Scientist: The target is ion-translocating oxidoreductase complex subunit G from Buchnera aphidicola subsp. Acyrthosiphon pisum: MPSNIYHTFEKKSYKIKNKLLGDHKIHNLWVLFKNKKPVAAIVETTAPDGYSGAINMLVAAYFNGEIINARVLSHKETPGIGDKIDLSISNWITRFTGMYVASIEDKDFKLRKYGGKIEQFTGATITPQSVTNSIKRTVVFIKKIPFIFDFLNKGIYEYQKFFK

The starting nanobody, numbered sequentially along its chain, is: QVQLVESGGGLVQPGGSLRLSCAASGRTFSFKRAFETAWFRQAPGQGLEAVATIYDRGGSTWYADSVKGRFTISRDNSKNTLYLQMNSLRAEDTAVYYCAAQGSGRSGTAYWGQGTLVTVSS

Co-folded model of the target and the binder:
Amino acid sequence: MPSNIYHTFEKKSYKIKNKLLGDHKIHNLWVLFKNKKPVAAIVETTAPDGYSGAINMLVAAYFNGEIINARVLSHKETPGIGDKIDLSISNWITRFTGMYVASIEDKDFKLRKYGGKIEQFTGATITPQSVTNSIKRTVVFIKKIPFIFDFLNKGIYEYQKFFK
Amino acid sequence: QVQLVESGGGLVQPGGSLRLSCAASGRTFSFKRAFETAWFRQAPGQGLEAVATIYDRGGSTWYADSVKGRFTISRDNSKNTLYLQMNSLRAEDTAVYYCAAQGSGRSGTAYWGQGTLVTVSS
Repeated sequence: MPSNIYHTFEKKSYKIKNKLLGDHKIHNLWVLFKNKKPVAAIVETTAPDGYSGAINMLVAAYFNGEIINARVLSHKETPGIGDKIDLSISNWITRFTGMYVASIEDKDFKLRKYGGKIEQFTGATITPQSVTNSIKRTVVFIKKIPFIFDFLNKGIYEYQKFFK
Repeated sequence: QVQLVESGGGLVQPGGSLRLSCAASGRTFSFKRAFETAWFRQAPGQGLEAVATIYDRGGSTWYADSVKGRFTISRDNSKNTLYLQMNSLRAEDTAVYYCAAQGSGRSGTAYWGQGTLVTVSS
């Protein structure tokens, strides 16, 4: 993990609730500042439809939709099958670094099996597609943060009406 | 410095129409290159509501259910102007309408107009 990227940013912590984050729970959000200007965010997010259940993740991206990185925090995937989403098992998840999500309709942001550009790992399709979909939704959410930033600073944490 | 300026608001009867415009001041901003542009509204005593959005750099549109079929968002790249055509207006459409845009830089900076009042009343 290139943690030195995060050393160049000041950060502030917020609470957030939005369906793009995979459930109806409150999630942690950190906004990253450069020269006192917000430029990126890190957000806790959930892939609710992993093969063995919910997968908890962190996703970091610039507000233009460029992914800084993604990480699995916890999962219940079967060892040797779906657990390759975990960086301690496989580097598969590092492929997202530097990728862009253009929109929720981005056709390239799918597994190759479904016509996209994301290579899956052997023996599993459901779990890597679930993680891919979660990253996509989460980056779409991160791209919207500049529009709601004043409300974040007022402690408002539910934003469904701003984006649908 | 980028400034967005709305115009075209006013008093209109139910069932009437208005067209809102949003012009960018300053020569460095381009709606053509923006990642996303949108109209928001805030009715008296209510929170801010997204009304219509152009996203994917102009490839796609989205509308709130409350305005779908009645409102049309569009832009004219030659005039660097965003529009909201509002037809079949209802009393509940009374609000201050705000133009917003997200610039094309890595920071995704959001720009807001100061708003234009639309009053729908008999």

All structures and shifts in binding here come from prediction, not measurement.

What does p.Ser60Tyr, in the binder's CDR2, do?

Colleague: Computed binding goes up, and this candidate becomes the reference. Ser60 has no steady partner, whereas tyrosine rests against target Glu105, probably because its ring reaches across a gap that serine cannot. Elsewhere, binder Glu36 stops packing against target Lys144.

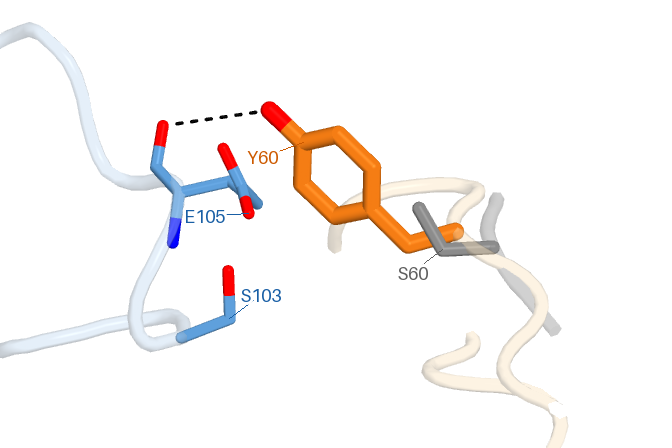
The p.Ser60Tyr edit, with the old side chain in gray, the new one in orange, and target Ser103 and Glu105 in blue. Each close-up shows one of several predicted models, with close polar atoms joined by dashes; the description keeps to bonds found in a majority of the models.

Scientist: What about p.Glu36Phe/p.Gln102Ile/p.Arg106Val/p.Ala110Ile, across CDR1 and CDR3?

Colleague: Computed binding goes down sharply. In the reference, binder Gln102 hydrogen-bonds to the backbone of target Phe63 and Lys143, and binder Arg106 forms a salt bridge with target Glu66. Hydrophobic side chains can do neither, which may explain the drop. Binder Glu36 and Ala110 also border target Phe147, so extra bulk could matter. The candidate has no reliable pose from which to read new contacts.

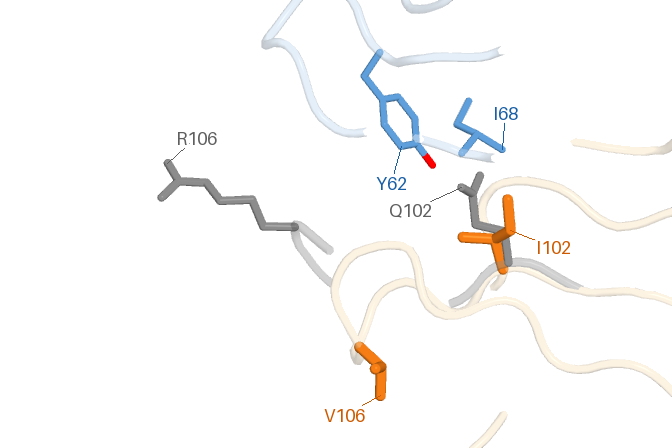
The p.Gln102Ile/p.Arg106Val edits, with target Tyr62 and Ile68.

Scientist: And p.Phe35His/p.Arg57Asn/p.Gly105Asp, one edit in each CDR?

Colleague: Computed binding holds about level, so the reference stays. Binder Phe35 lies against target Asn64, while histidine instead touches and hydrogen-bonds to target Tyr100. The new Asp105 forms a salt bridge with target Lys37, and binder position 57 has no steady partner either way. Losses may offset these gains, since binder Leu48 no longer packs against target Phe151, nor binder Arg106 against target Asn64.

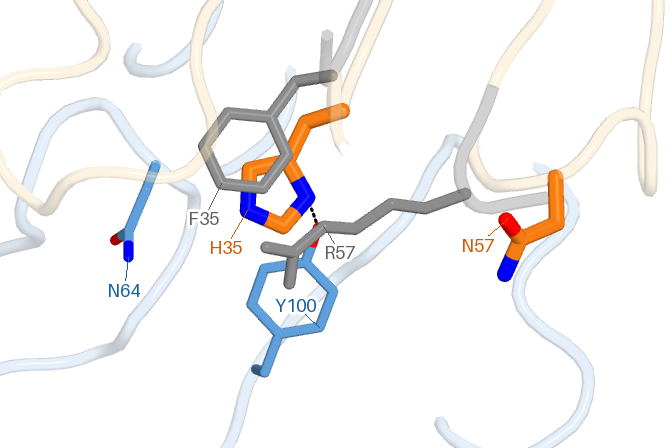
The p.Phe35His/p.Arg57Asn edits, with target Asn64 and Tyr100.

Scientist: How does p.Ala38Phe/p.Arg57Pro/p.Ala110Phe fare, again spanning the three CDRs?

Colleague: It sends computed binding far down, with no dependable pose. Binder Ala110 sits against target Pro146 and Phe147, where a phenyl ring may not fit. Binder Ala38 and Arg57 lack steady target contacts, but added bulk or a rigid proline could distort the nanobody itself. These effects cannot be separated.

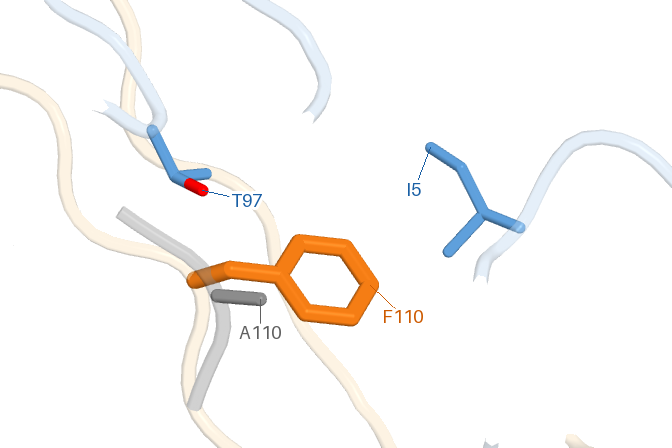
The p.Ala110Phe edit, with target Ile5 and Thr97.

Scientist: What happens with p.Arg106Ile alone, in CDR3?

Colleague: Computed binding drops steeply. Arg106 lies against target Tyr62 and Asn64, pairs its backbone with that of target Phe63 and Asn64, and meets the negative charge of target Glu66. Isoleucine is shorter, uncharged and branched near the backbone. With this single edit the binder can no longer be placed confidently, which suggests that arginine anchors the loop.

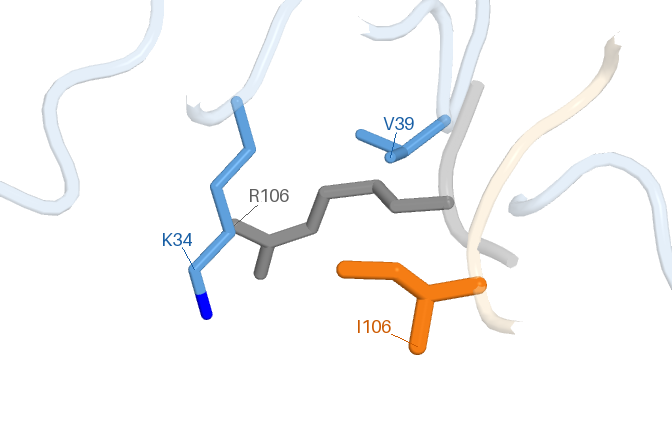
The p.Arg106Ile edit, with target Lys34 and Val39.

Scientist: What of p.Tyr60Ser/p.Trp62Tyr/p.Arg106Pro, in CDR2 and CDR3?

Colleague: Computed binding goes down a long way, and the pose is uncertain. In the reference, binder Tyr60 touches target Glu105, and binder Trp62 touches target Lys164. Both side chains shrink, but the proline is the stronger suspect: it has neither the charge to pair with target Glu66 nor a backbone NH to donate a hydrogen bond.

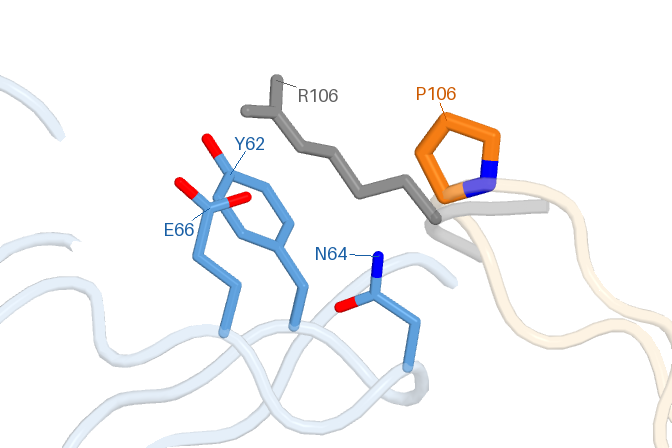
The p.Arg106Pro edit, with target Tyr62, Asn64 and Glu66.

Scientist: And p.Tyr60Ser/p.Trp62Tyr/p.Ser104Gly/p.Arg106Pro?

Colleague: Here too computed binding falls far below the reference. The additional edit affects binder Ser104, a CDR3 residue with no steady target contact. Glycine allows a loop more freedom, but offers nothing to replace the arginine's salt bridge, and no trustworthy pose emerges.

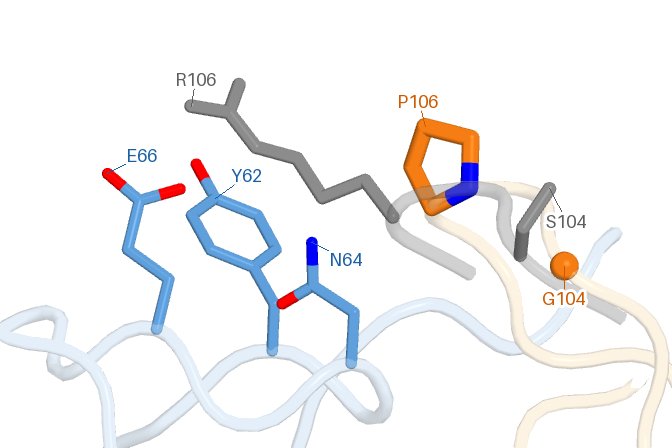
The p.Ser104Gly/p.Arg106Pro edits, with target Tyr62, Asn64 and Glu66.

Scientist: How about p.Arg57Tyr/p.Tyr60Lys/p.Thr109Asp, in the same two loops?

Colleague: There is a large fall in computed binding. Lysine at binder position 60 might seem suited to target Glu105, but it gives up the ring that rests there. Binder Thr109 only grazes target Lys37, and binder Arg57 has no steady partner. Without a reliable new pose, the contacts do not explain so large a loss.

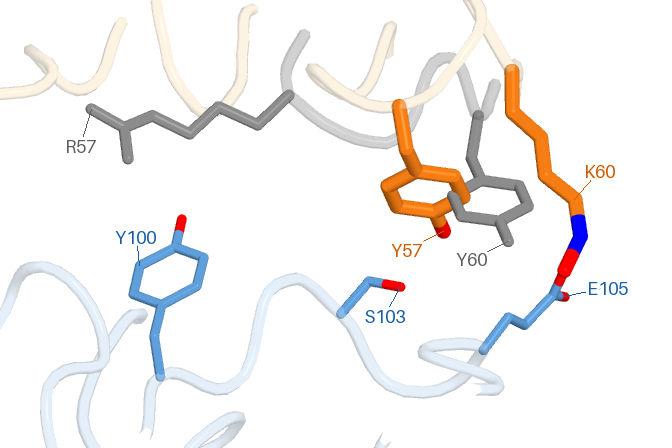
The p.Arg57Tyr/p.Tyr60Lys edits, with target Tyr100, Ser103 and Glu105.

Scientist: What does p.Phe35Gln/p.Tyr60Ser/p.Gly105Asp/p.Arg106Pro give?

Colleague: Much lower computed binding, and no settled pose. The binder loses the rings that lie against target Asn64 and Glu105, along with the arginine that pairs with target Glu66. Binder Asp105 is tolerated in an earlier candidate, so the missing arginine is a likelier cause, though it is not isolated here.

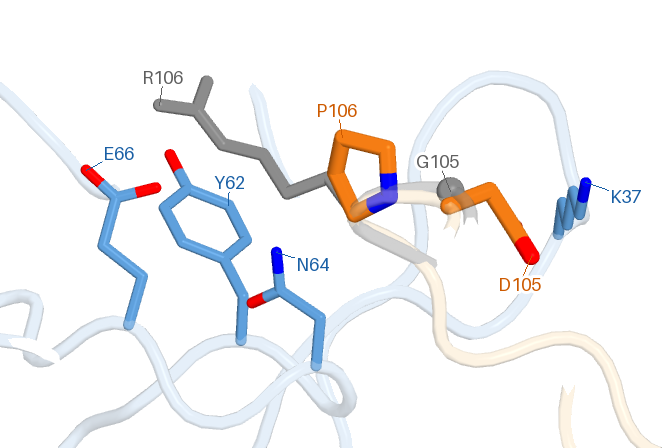
The p.Gly105Asp/p.Arg106Pro edits, with target Lys37, Tyr62, Asn64 and Glu66.

Scientist: And the combination p.Phe35Gln/p.Tyr60Ser/p.Trp62Tyr/p.Arg106Pro?

Colleague: Computed binding again goes down heavily, leaving the new contacts unknown. The aromatic side chains facing target Asn64, Glu105 and Lys164 all change. Still, every candidate with proline at binder position 106 falls far, whatever accompanies it, which fits a need for arginine there.

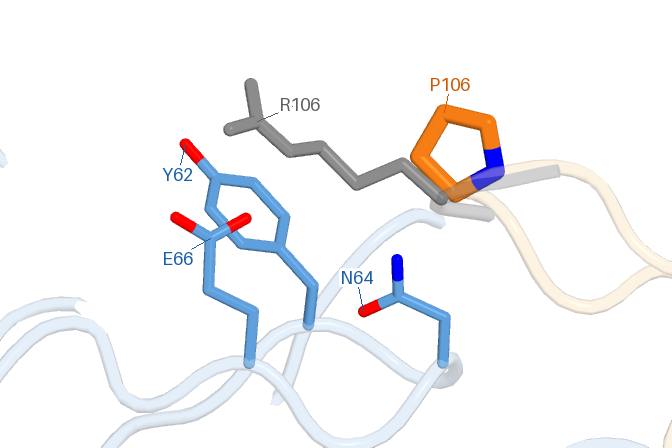
The p.Arg106Pro edit, shown with target Tyr62, Asn64 and Glu66.

Scientist: What about p.Phe35His/p.Gln102Lys/p.Ala110Val, in CDR1 and CDR3?

Colleague: This candidate takes computed binding up and becomes the reference. Lys102 keeps glutamine's hydrogen bonds to the backbone of target Phe63 and Lys143, and its charged tip may suit those carbonyls better. Val110 covers target Pro146 and Phe147 as alanine does, perhaps more snugly. His35 only brushes target Asn64, while binder Arg57 gains contact with target Ala102. No single edit can take the credit.

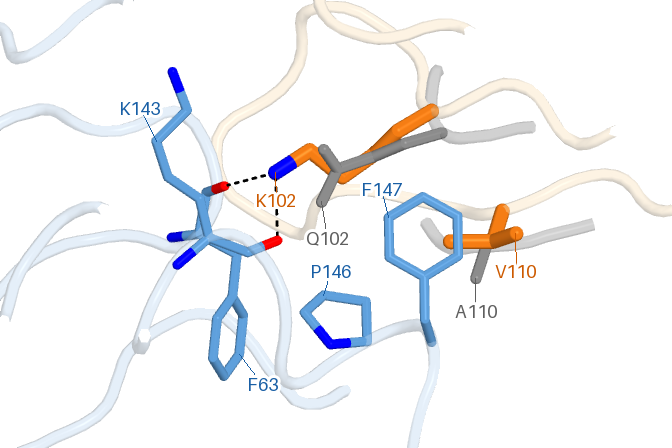
The p.Gln102Lys/p.Ala110Val edits, with target Phe63, Lys143, Pro146 and Phe147.

Scientist: How does p.Tyr60Ser/p.Trp62Tyr/p.Gly105Ser compare?

Colleague: Computed binding is essentially unchanged, and the edits are not kept. Ser60 trades packing against target Glu105 for a hydrogen bond to target Ser103. Tyr62 stays against target Lys164 and adds a hydrogen bond to its backbone, while Ser105, like glycine, skims target Asn64. The new bonds may compensate for the lost ring. That these CDR2 edits are tolerated here also points toward Pro106 in the binder as the earlier problem.

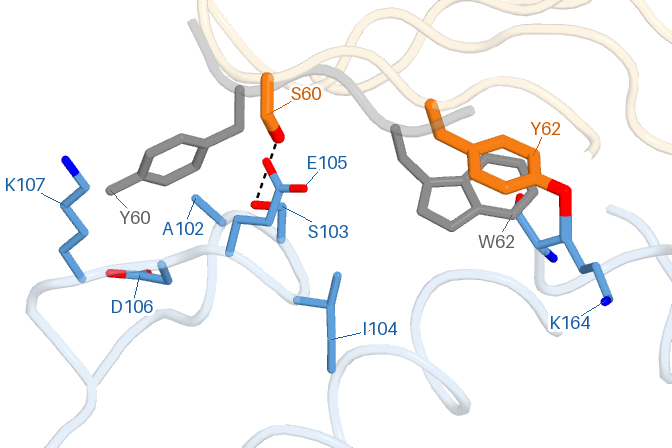
The p.Tyr60Ser/p.Trp62Tyr edits, with target residues including Ser103, Glu105 and Lys164.

Scientist: What happens with p.Lys32Ser/p.Arg33Asn/p.Arg57Asn/p.Gly105Asp, across all three CDRs?

Colleague: Computed binding goes up, making this the reference. Binder positions 32 and 33 have no steady contacts before or after, Asn57 gives up arginine's packing against target Tyr100 and Ala102, and Asp105 just grazes target Lys37 and Asn64. Elsewhere, binder Tyr55 settles against target Lys144, and binder Ser104 and Ser107 gain hydrogen bonds to target Asn64 and Pro38, while binder Lys102 loses its bond to target Lys143. The edited residues' own contacts do not explain the gain. Shedding positive charge may reduce repulsion from this lysine-rich surface.

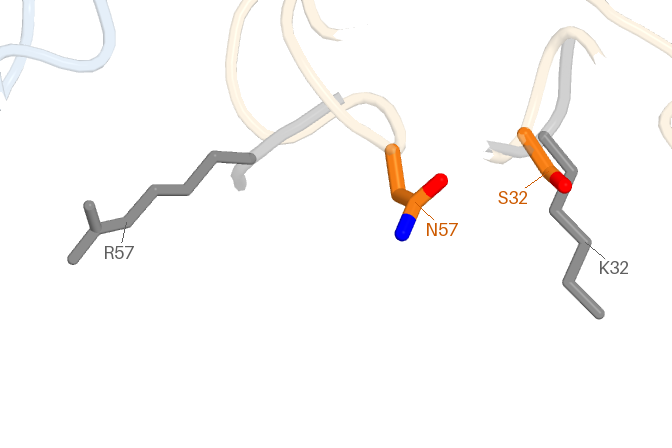
The p.Lys32Ser/p.Arg57Asn edits, with no target residue near enough to be drawn.

Scientist: And p.Glu36Leu/p.Thr53Trp/p.Ser107Ile, one in each CDR?

Colleague: Computed binding plunges, with no credible pose. In this reference, binder Glu36 forms a salt bridge with target Lys144, and binder Ser107 hydrogen-bonds to the backbone of target Pro38. Hydrophobic replacements would probably forfeit both. Tryptophan may also crowd target Lys144, which binder Thr53 only just reaches.

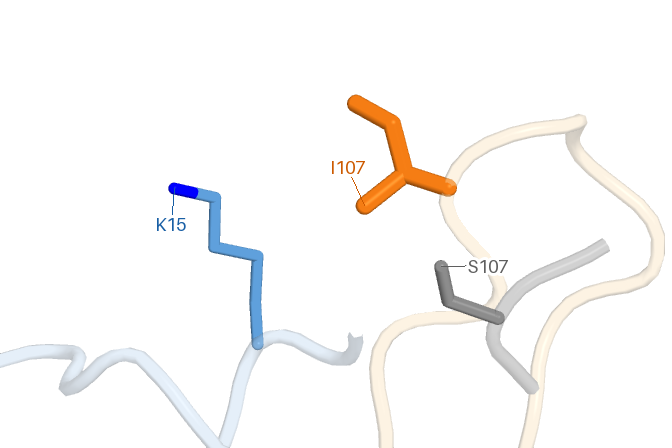
The p.Ser107Ile edit, with target Lys15.

Scientist: What does p.Glu36Lys/p.Tyr55Thr/p.Lys102Phe/p.Gly108Asn do?

Colleague: It brings computed binding down greatly, and the placement is unreliable. Target Lys144 would face a like charge at binder position 36 and lose the CDR2 tyrosine that hydrogen-bonds to it. Phenylalanine cannot reproduce the bond from binder Lys102 to the backbone of target Phe63, and binder Asn108 adds bulk near target Pro146. Any of these could contribute.

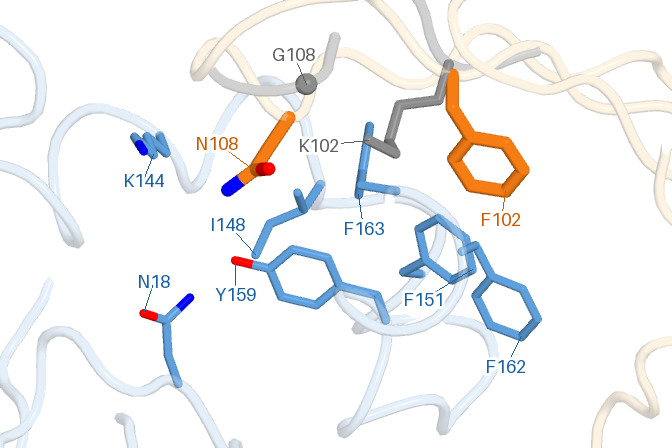
The p.Lys102Phe/p.Gly108Asn edits, with target residues including Lys144, Phe151 and Phe162.

Scientist: How about p.Glu36Tyr by itself?

Colleague: Computed binding goes far down. Glutamate lies against target Lys144 and Phe147 and pairs with the lysine's charge, while the tyrosine candidate has no convincing pose. Lost charge, added bulk or both could be responsible. The candidates with phenylalanine, leucine or lysine here also fall, consistent with a preference for the acid, although they carry other edits.

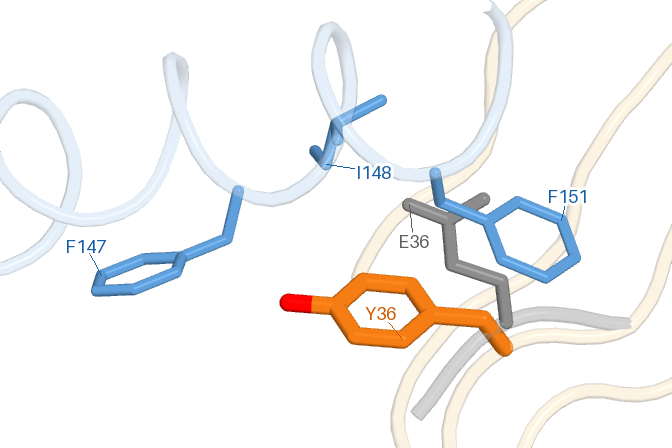
The p.Glu36Tyr edit, with target Phe147, Ile148 and Phe151.

Scientist: Which design ranks highest overall?

Colleague: The one carrying p.Lys32Ser/p.Arg33Asn/p.Phe35His/p.Arg57Asn/p.Ser60Tyr/p.Gln102Lys/p.Gly105Asp/p.Ala110Val. Its computed binding is far above that of the start, and its interface is predicted with moderate confidence. Its sequence is: QVQLVESGGGLVQPGGSLRLSCAASGRTFSFSNAHETAWFRQAPGQGLEAVATIYDNGGYTWYADSVKGRFTISRDNSKNTLYLQMNSLRAEDTAVYYCAAKGSDRSGTVYWGQGTLVTVSS

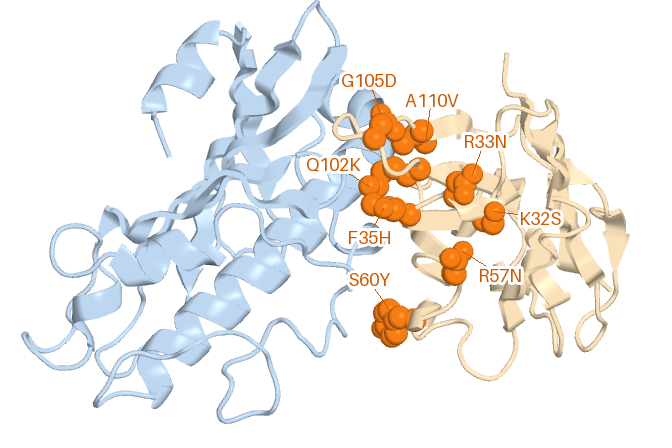
The whole final complex, with the target in pale blue, the binder in pale orange, and side chains that differ from the start as orange spheres.

Scientist: So what does this target want from a binder?

Colleague: The predictions favor two charged anchors: binder Arg106 against target Glu66, with its backbone paired to target Phe63, and binder Glu36 against target Lys144. They also favor nonpolar cover for target Phe147, supplied by binder Phe40, Ala100, Val110 and Trp112, while framework Leu48 covers target Phe151 and Phe162.

On the binder, position 102 appears to suit a long hydrogen-bond donor such as lysine or glutamine, and position 110 a small hydrophobic side chain. Tyrosine at 60 helps, though serine is tolerated alongside other edits, and less positive charge at the margins may be useful. The predictions argue against replacing either anchor and, less certainly because those edits come in groups, against large rings at 53, 102 or 110 and hydrophobic replacements for polar contacts.